Changes to a nanobody against an excisionase family protein

The target is an excisionase family protein from Synechococcus sp. CBW1108, and the sequence shown may be one domain of it: MRIPTLTPLNPKWVAQRAAADQLGISERTLLRWRTAGFLKLGVHYRRKFPAPNSPLLYQLELCERAMIQACARDARTLELVGA
The binder is a nanobody of 121 residues, and it starts as: QVQLVESGGGLVQAGGSLRLSCAASGYGFTILVAGWFRQAPGKEREGVAAMNAGSGRTLYADSVKGRFTISRDKGKNTVYLQMDSLKPEDTATYYCAALLLDSSGGLHNQWGQGTQVTVSS

Structure prediction before any mutation:
Amino acid sequence: MRIPTLTPLNPKWVAQRAAADQLGISERTLLRWRTAGFLKLGVHYRRKFPAPNSPLLYQLELCERAMIQACARDARTLELVGA
Amino acid sequence: QVQLVESGGGLVQAGGSLRLSCAASGYGFTILVAGWFRQAPGKEREGVAAMNAGSGRTLYADSVKGRFTISRDKGKNTVYLQMDSLKPEDTATYYCAALLLDSSGGLHNQWGQGTQVTVSS
Repeated sequence: MRIPTLTPLNPKWVAQRAAADQLGISERTLLRWRTAGFLKLGVHYRRKFPAPNSPLLYQLELCERAMIQACARDARTLELVGA
Repeated sequence: QVQLVESGGGLVQAGGSLRLSCAASGYGFTILVAGWFRQAPGKEREGVAAMNAGSGRTLYADSVKGRFTISRDKGKNTVYLQMDSLKPEDTATYYCAALLLDSSGGLHNQWGQGTQVTVSS
């Protein structure tokens, strides 16, 4: 299955509030997606600083691509993701 | 339970236009992404257009850029695909799909049943 792609842009790492706003979700939903493994460390997000309480930065294009890919999946496979 | 129902398909001459609609029915979900996909006989289903429902950002396949426009009614759960300058190569069954967020934070995909678009030369 082929999925529409964004116009190629420079990779952008944005702060959590900006990522949530631009993806159209809450920061709480971002937390849930990180915890569930829908978004992966080193791919969709990373620490801004090497510190335990560091703010997170999100790669916006990859996060949105993950959402679009999930939109295309069979409903049966998505039940496993929602657990 | 959510259902997606497409409408607006049909037969049209090359160079013509059609507008597809995808109505979502149900409650207890937020639409996060809506998209249009198509499949011609003997081919893989391919993405045509998608929209992030929260931000309004749109994405298109290269083959339809400048000819197709995805849009959404504000306040309604209806997504449209305006198809202009249609070519015989656009002939396919068109499906809408949505990524839904439920109240528990779960993600769900839903497909419509499809609507046929046939473009004659």

Proteins of this family are typically small and bind DNA. Residues are numbered sequentially along each chain, so the nanobody numbers do not follow an antibody scheme. Both the structures and the outcomes described here are computed by a prediction model, not measured, and real binding may differ or be absent.

The site on the target combines several kinds of surface. A helix presents Met67, Ile68, Ala70 and Cys71, which are mostly greasy, with the acidic Glu61 and Glu64 nearby. Ile25, Trp33 and Phe38 form a second hydrophobic patch. The chain start, Met1 and Arg2, lies along one edge, and the stretch around Arg73 offers exposed backbone.

In the starting model, the binder's Leu32 and Val33, in the first CDR loop, and Leu99 and Leu107, in the third, cover the greasy areas. In the second loop, Asn52 and Arg57 engage Glu64, while Leu59 sits against Leu6 and Ile68. Asn109, late in the third loop, reaches the backbone near Arg73. The framework residues Phe37, Arg45, Glu46, Gly47 and Trp111 line the edge by Met1, Arg2 and Ala72. Each round below changes the working design, which is the best one so far.

The first round makes two mutations in the third loop, Ser103 to Ala and Asn109 to Ser. Ser103 only grazes the target's Arg32. Asn109 touches Cys71, Arg73 and Asp74, and its side chain hydrogen-bonds to the backbone of Arg73 and Ala75. The pair is predicted to bind worse, so the starting design stands. Ser109 still bonds to backbone, now at Cys71 and Arg73, and meets Leu78, but Ala103 has no steady partner. The shorter serine may simply cover less of this surface, though the two changes cannot be separated.

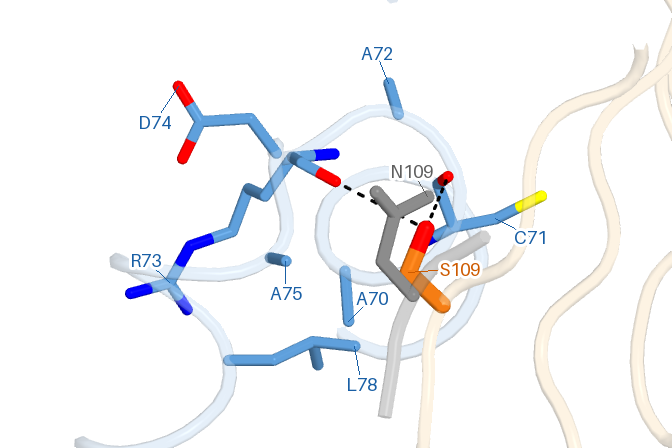
Close-up of Asn109 to Ser, with the old side chain in gray, the new one in orange and target residues including Cys71, Arg73, Asp74 and Leu78 in blue. Throughout, dashed lines are the polar contacts of just the one model drawn; the discussion ignores those that don't recur across predictions.

The next round pairs Gly54 to Arg with Asn109 to Gln. Gly54, in the second loop, lies lightly against the target's Gly24, and Asn109 has the contacts just described. Together the mutations are predicted to weaken binding greatly, and neither is kept. Arg54 does hydrogen-bond to the backbone of Asp21, and Gln109 to that of Cys71. However, the binder's Arg45 and Gly47 lose their backbone bonds with Arg2. Fitting two larger side chains may shift the nanobody away from that edge.

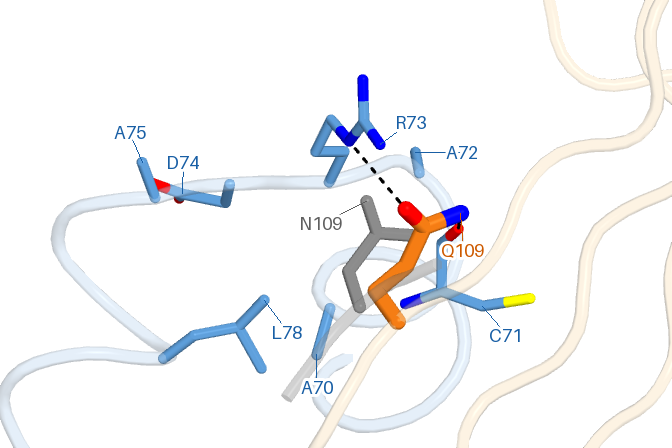
Close-up of Asn109 to Gln, with target residues including Cys71, Arg73, Asp74 and Ala75.

Asn52 to Gly is tried alone. This second-loop side chain hydrogen-bonds both to the backbone of the target's Leu23 and to Glu64. The mutation is predicted to be severely damaging, and Asn52 stays. Gly52 keeps no steady contact. The neighboring Ser55 picks up a bond to Glu64 and a backbone bond with Gln22, but these do not make up the difference. The likely reason is that glycine has no side chain with which to make either of the original bonds.

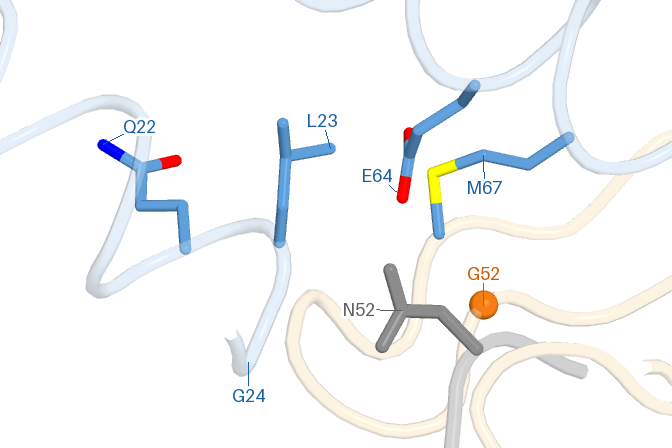
Close-up of Asn52 to Gly, with the target's Gln22, Leu23, Gly24, Glu64 and Met67.

Ala98 to Gly follows, at a third-loop position that lightly touches the target's Cys71. It is predicted to impair binding, and the working design is unchanged. Gly98 touches Cys71 just as lightly. Elsewhere, Ser55 gains a bond to Glu64 while Asn109 loses the one to the backbone of Ala75. These contacts do not clearly explain the result; glycine's extra flexibility may loosen the loop.

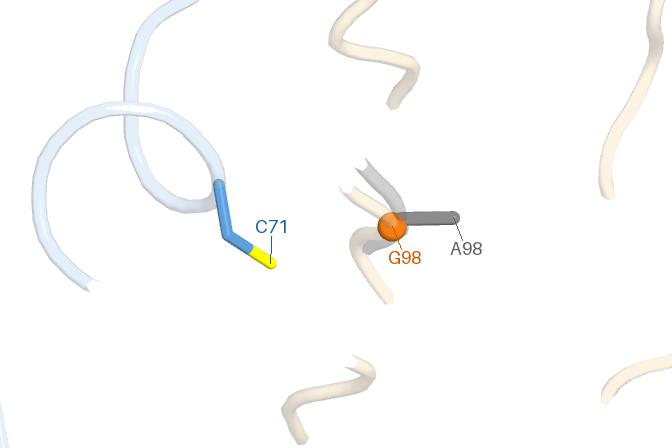
Close-up of Ala98 to Gly, with the target's Cys71.

Leu32 to Phe tests the first loop, where the leucine sits against the target's Ile25 and Trp33. It is predicted to bind far worse, and Leu32 remains. The model no longer places the nanobody with confidence, so there are no new contacts to interpret. Phenylalanine is also hydrophobic, so its larger, flat ring may be what this spot cannot accommodate.

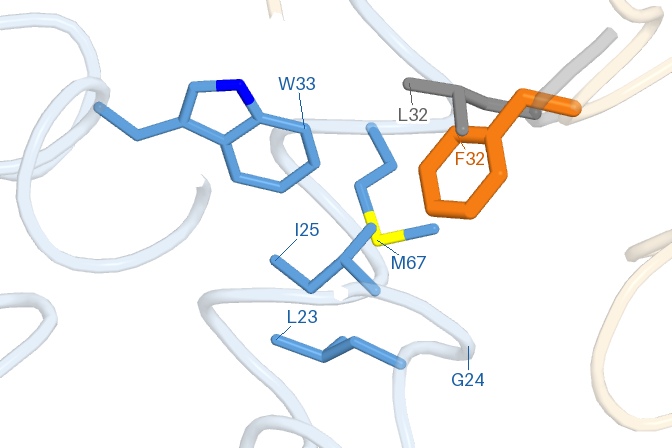
Close-up of Leu32 to Phe, with the target's Leu23, Gly24, Ile25, Trp33 and Met67.

Another round combines Arg57 to Lys with Leu107 to Val. Arg57, in the second loop, forms a salt bridge with the target's Glu64, and Leu107, in the third, covers Trp33 and Phe38. The pair is predicted to weaken binding, and both original residues are retained. Lys57 keeps the salt bridge, whereas Val107 reaches Trp33 but not Phe38. Valine's smaller side chain may account for the lost contact, but the round does not show which mutation costs more.

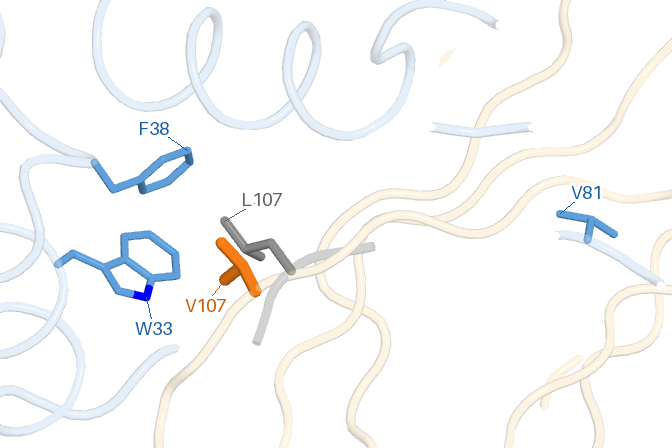
Close-up of Leu107 to Val, with the target's Trp33, Phe38 and Val81.

Ala50 to Gly and Ala97 to Tyr come together. Ala50, in the second loop, lies close to the target's Ile68, and Ala97, in the third, close to Cys71. The combination is predicted to be strongly damaging and is dropped. No dependable placement emerges. Tyrosine is much bulkier than alanine and may crowd this close-fitting region, although the loss cannot be assigned to it alone.

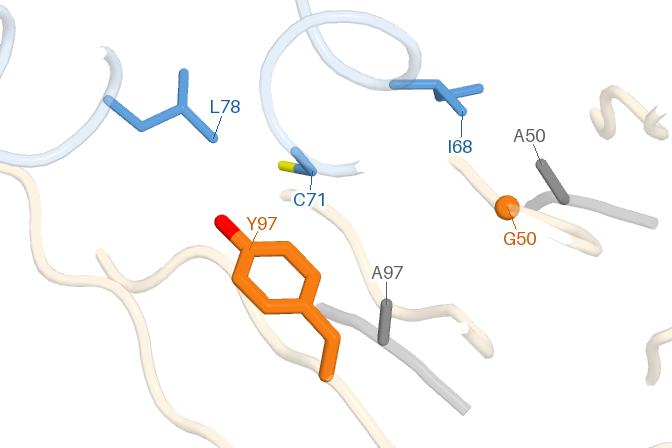
Close-up of Ala97 to Tyr and Ala50 to Gly, with the target's Ile68, Cys71 and Leu78.

Leu99 to Gly and Asn109 to Asp are also tried as a pair. Leu99 sits in the third loop against the target's Met67, Ala70 and Cys71, and Asn109 makes its usual bonds to the backbone near Arg73. Binding is predicted to be far worse, and the working design stands. The model loses a reliable arrangement of the two proteins. Glycine removes a hydrophobic side chain from a greasy surface, which may contribute, but the effect of Asp109 remains unknown.

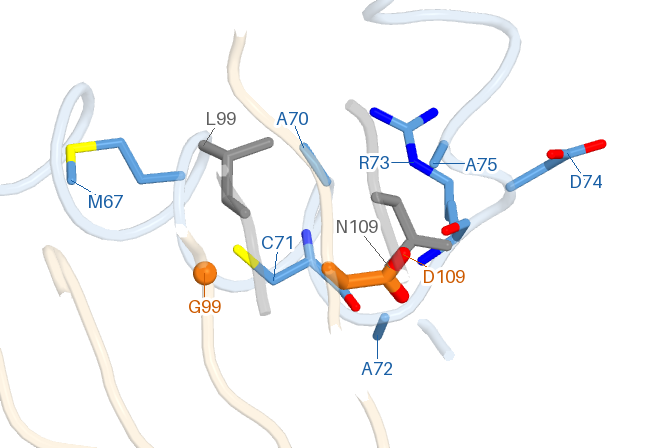
Close-up of Asn109 to Asp and Leu99 to Gly, with target residues including Met67, Ala70, Cys71 and Arg73.

Gly35 to Arg, at the end of the first loop, is joined by Ser104 to Thr in the third. Gly35 barely meets the target's Cys71, and Ser104 lies near Arg32. The two are predicted to impair binding severely, so neither is carried forward. Again the model finds no convincing placement. A long, charged arginine is probably a poor replacement for glycine beside this greasy helix, though Thr104 was changed at the same time.

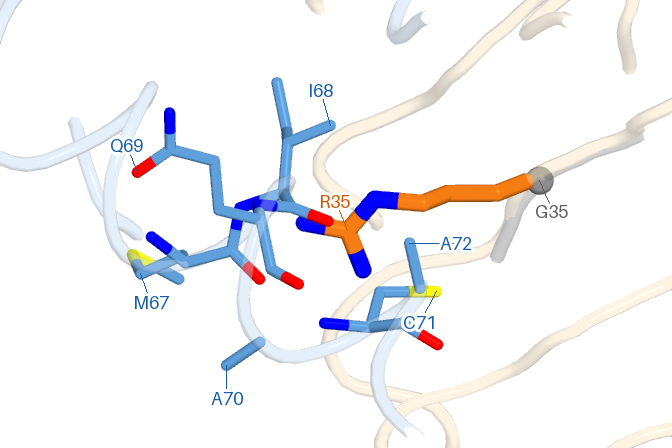
Close-up of Gly35 to Arg, laid onto the earlier design's pose, with target residues including Met67, Ile68 and Cys71.

Asn109 to Tyr is tested by itself, replacing the side chain that bonds to the backbone of Arg73 and Ala75. It is predicted to be very damaging, and Asn109 stays. The interface is no longer modelled with confidence. Tyrosine can also form hydrogen bonds, so its bulk is the likelier problem.

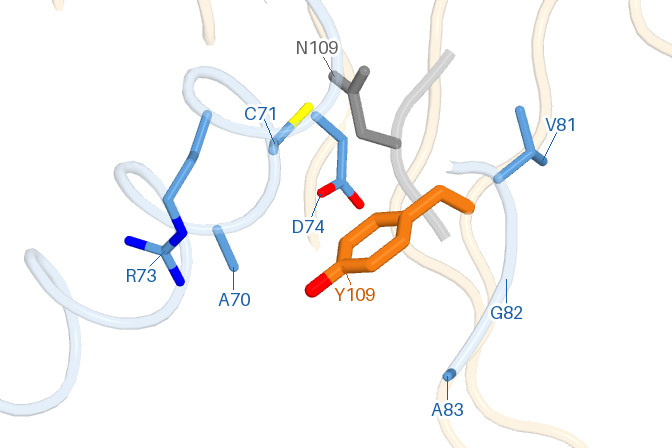
Close-up of Asn109 to Tyr, with target residues including Cys71, Arg73 and Asp74.

Ala97 to Thr returns to the small third-loop residue near the target's Cys71. It is predicted to bind worse, and Ala97 is kept. Thr97 touches Cys71 as lightly as before, but Arg45 loses its contacts with Met1 and Arg2, and Asn109 no longer touches Arg73. The slightly larger side chain may disturb the surrounding fit.

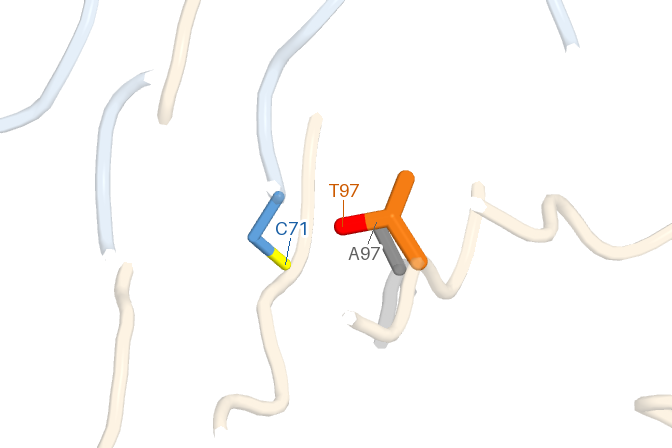
Close-up of Ala97 to Thr, with the target's Cys71.

Gly54 to Ala revisits the second loop, where the glycine brushes the target's Gly24. It is predicted to improve binding, and Ala54 joins the working design. Ala54 lies lightly along Asp21, Gln22, Leu23 and Gly24, and Asn52 gains a bond to the backbone of Gln22. A small methyl group probably adds some contact without crowding the surface.

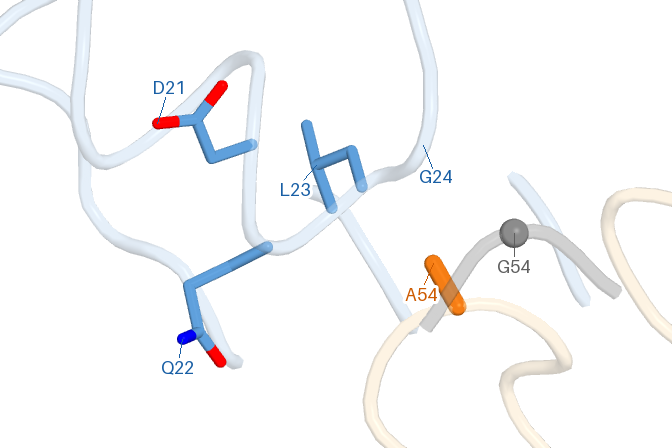
Close-up of Gly54 to Ala, with the target's Asp21, Gln22, Leu23 and Gly24.

With Ala54 in place, Leu32 to Ala is tried. The leucine now touches the target's Met67 as well as Ile25 and Trp33. The mutation is predicted to weaken binding, and Leu32 is retained. Ala32 only grazes Met67. Leu101 gains contact with Ile25, and the backbone of Gly105 bonds to Trp33, but Asn109 loses its bond to the backbone of Cys71. Alanine is probably too small to cover the hydrophobic patch.

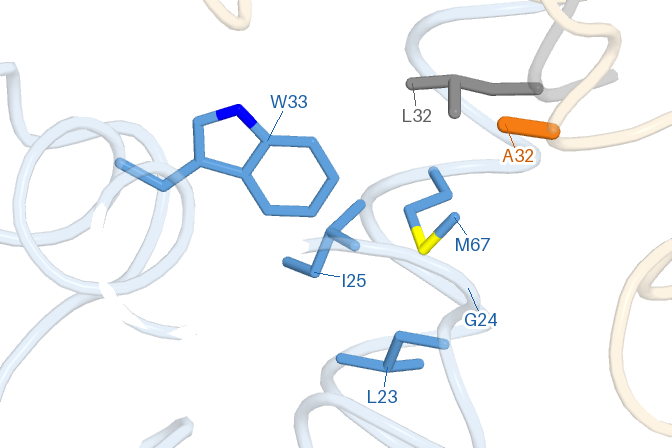
Close-up of Leu32 to Ala, with the target's Leu23, Gly24, Ile25, Trp33 and Met67.

Ser55 to Gln and Arg57 to Lys alter the second loop together. Ser55 lightly touches the target's Gln22 and Glu64, while Arg57 bonds to Gln22 and forms a salt bridge with Glu64. The pair is predicted to be damaging, and the working design keeps Ser55 and Arg57. Lys57 preserves the salt bridge but not the bond to Gln22, and Asn52 loses its bonds to Gln22 and Glu64. The longer glutamine may disturb its neighbors, though lysine could share the blame.

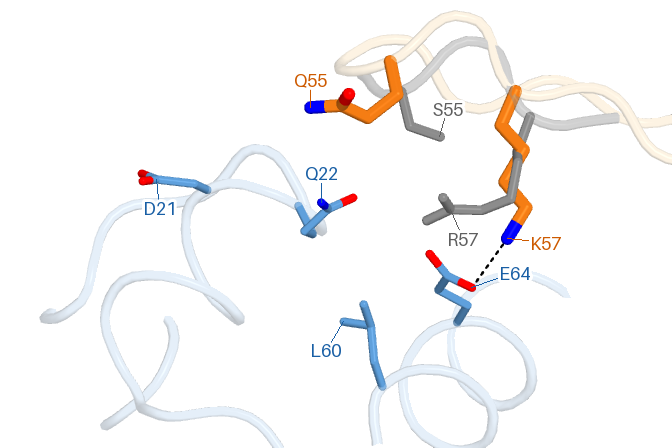
Close-up of Arg57 to Lys and Ser55 to Gln, with the target's Asp21, Gln22, Leu60 and Glu64.

Leu59 to Phe, in the second loop, is paired with Ser104 to Asp in the third. Leu59 rests on the target's Ile68, and the backbone of Ser104 hydrogen-bonds to Arg32. Together they are predicted to strengthen binding, and both enter the working design. Phe59 reaches Leu6, Glu64 and Ile68, while Asp104 has no steady contact. The broader aromatic surface is a plausible source of the gain, but Asp104 was never tested apart from it.

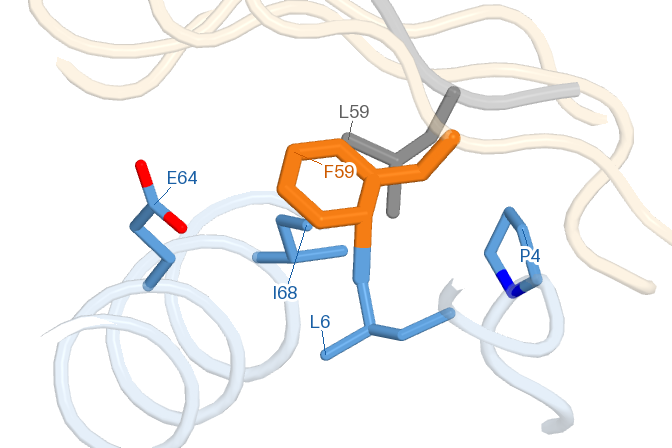
Close-up of Leu59 to Phe, with the target's Pro4, Leu6, Glu64 and Ile68.

Leu99 to Phe is then tried on the design carrying Ala54, Phe59 and Asp104. Leu99 covers the target's Met67, Ala70 and Cys71. The mutation is predicted to be highly damaging, and Leu99 stays. Phe99 keeps those contacts and adds Trp33 and Phe38, yet Leu107 loses Phe38 and Arg57 loses its salt bridge with Glu61. The larger ring may displace neighbors that already fit.

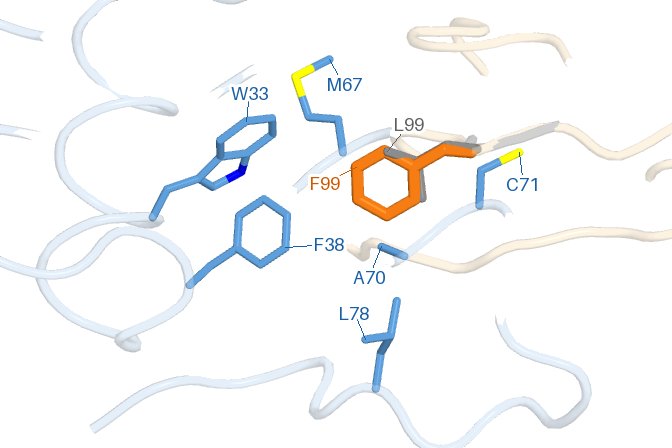
Close-up of Leu99 to Phe, with target residues including Trp33, Phe38, Met67 and Cys71.

The best design overall carries Gly54 to Ala, Leu59 to Phe and Ser104 to Asp, and is predicted to bind far better than the start: QVQLVESGGGLVQAGGSLRLSCAASGYGFTILVAGWFRQAPGKEREGVAAMNAASGRTFYADSVKGRFTISRDKGKNTVYLQMDSLKPEDTATYYCAALLLDSDGGLHNQWGQGTQVTVSS

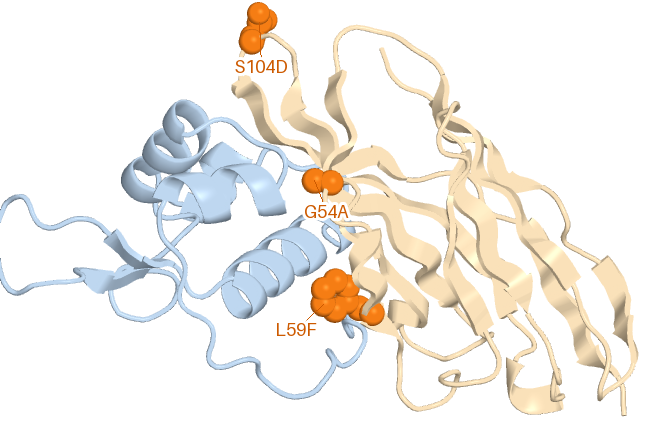
The whole final complex, with the target in pale blue, the binder in pale orange and the side chains that differ from the start as orange spheres.

Taken together, the predictions favor a binder that matches the greasy surface closely. Leucine suits position 32, where alanine does worse and phenylalanine much worse. It also suits position 99, where phenylalanine alone is very harmful. Leu107 covers Trp33 and Phe38, but valine was tried there only alongside another mutation. At 59, phenylalanine looks promising, with the caveat that it arrived with Asp104.

Polar groups matter where the target offers backbone or acid. Asn52 is strongly favored over glycine. Asn109 outlasts every replacement, but only tyrosine was tested there alone. Arginine at 57 keeps its place beside Glu61 and Glu64; lysine appeared only in losing pairs, even though it kept the salt bridge to Glu64.

Where the chains pass closely, small residues do best: alanine at 54, 97 and 98. Glycine is less favorable at 54 and 98, and threonine at 97. Large side chains at 35, 54 and 97 appeared only in poor combinations, so they call for caution, not a firm rule. The framework contacts with Met1, Arg2 and Ala72 were never mutated directly, so keeping them is sensible but untested. Above all, the predictions favor filling gaps modestly and avoiding bulk that disturbs neighboring contacts.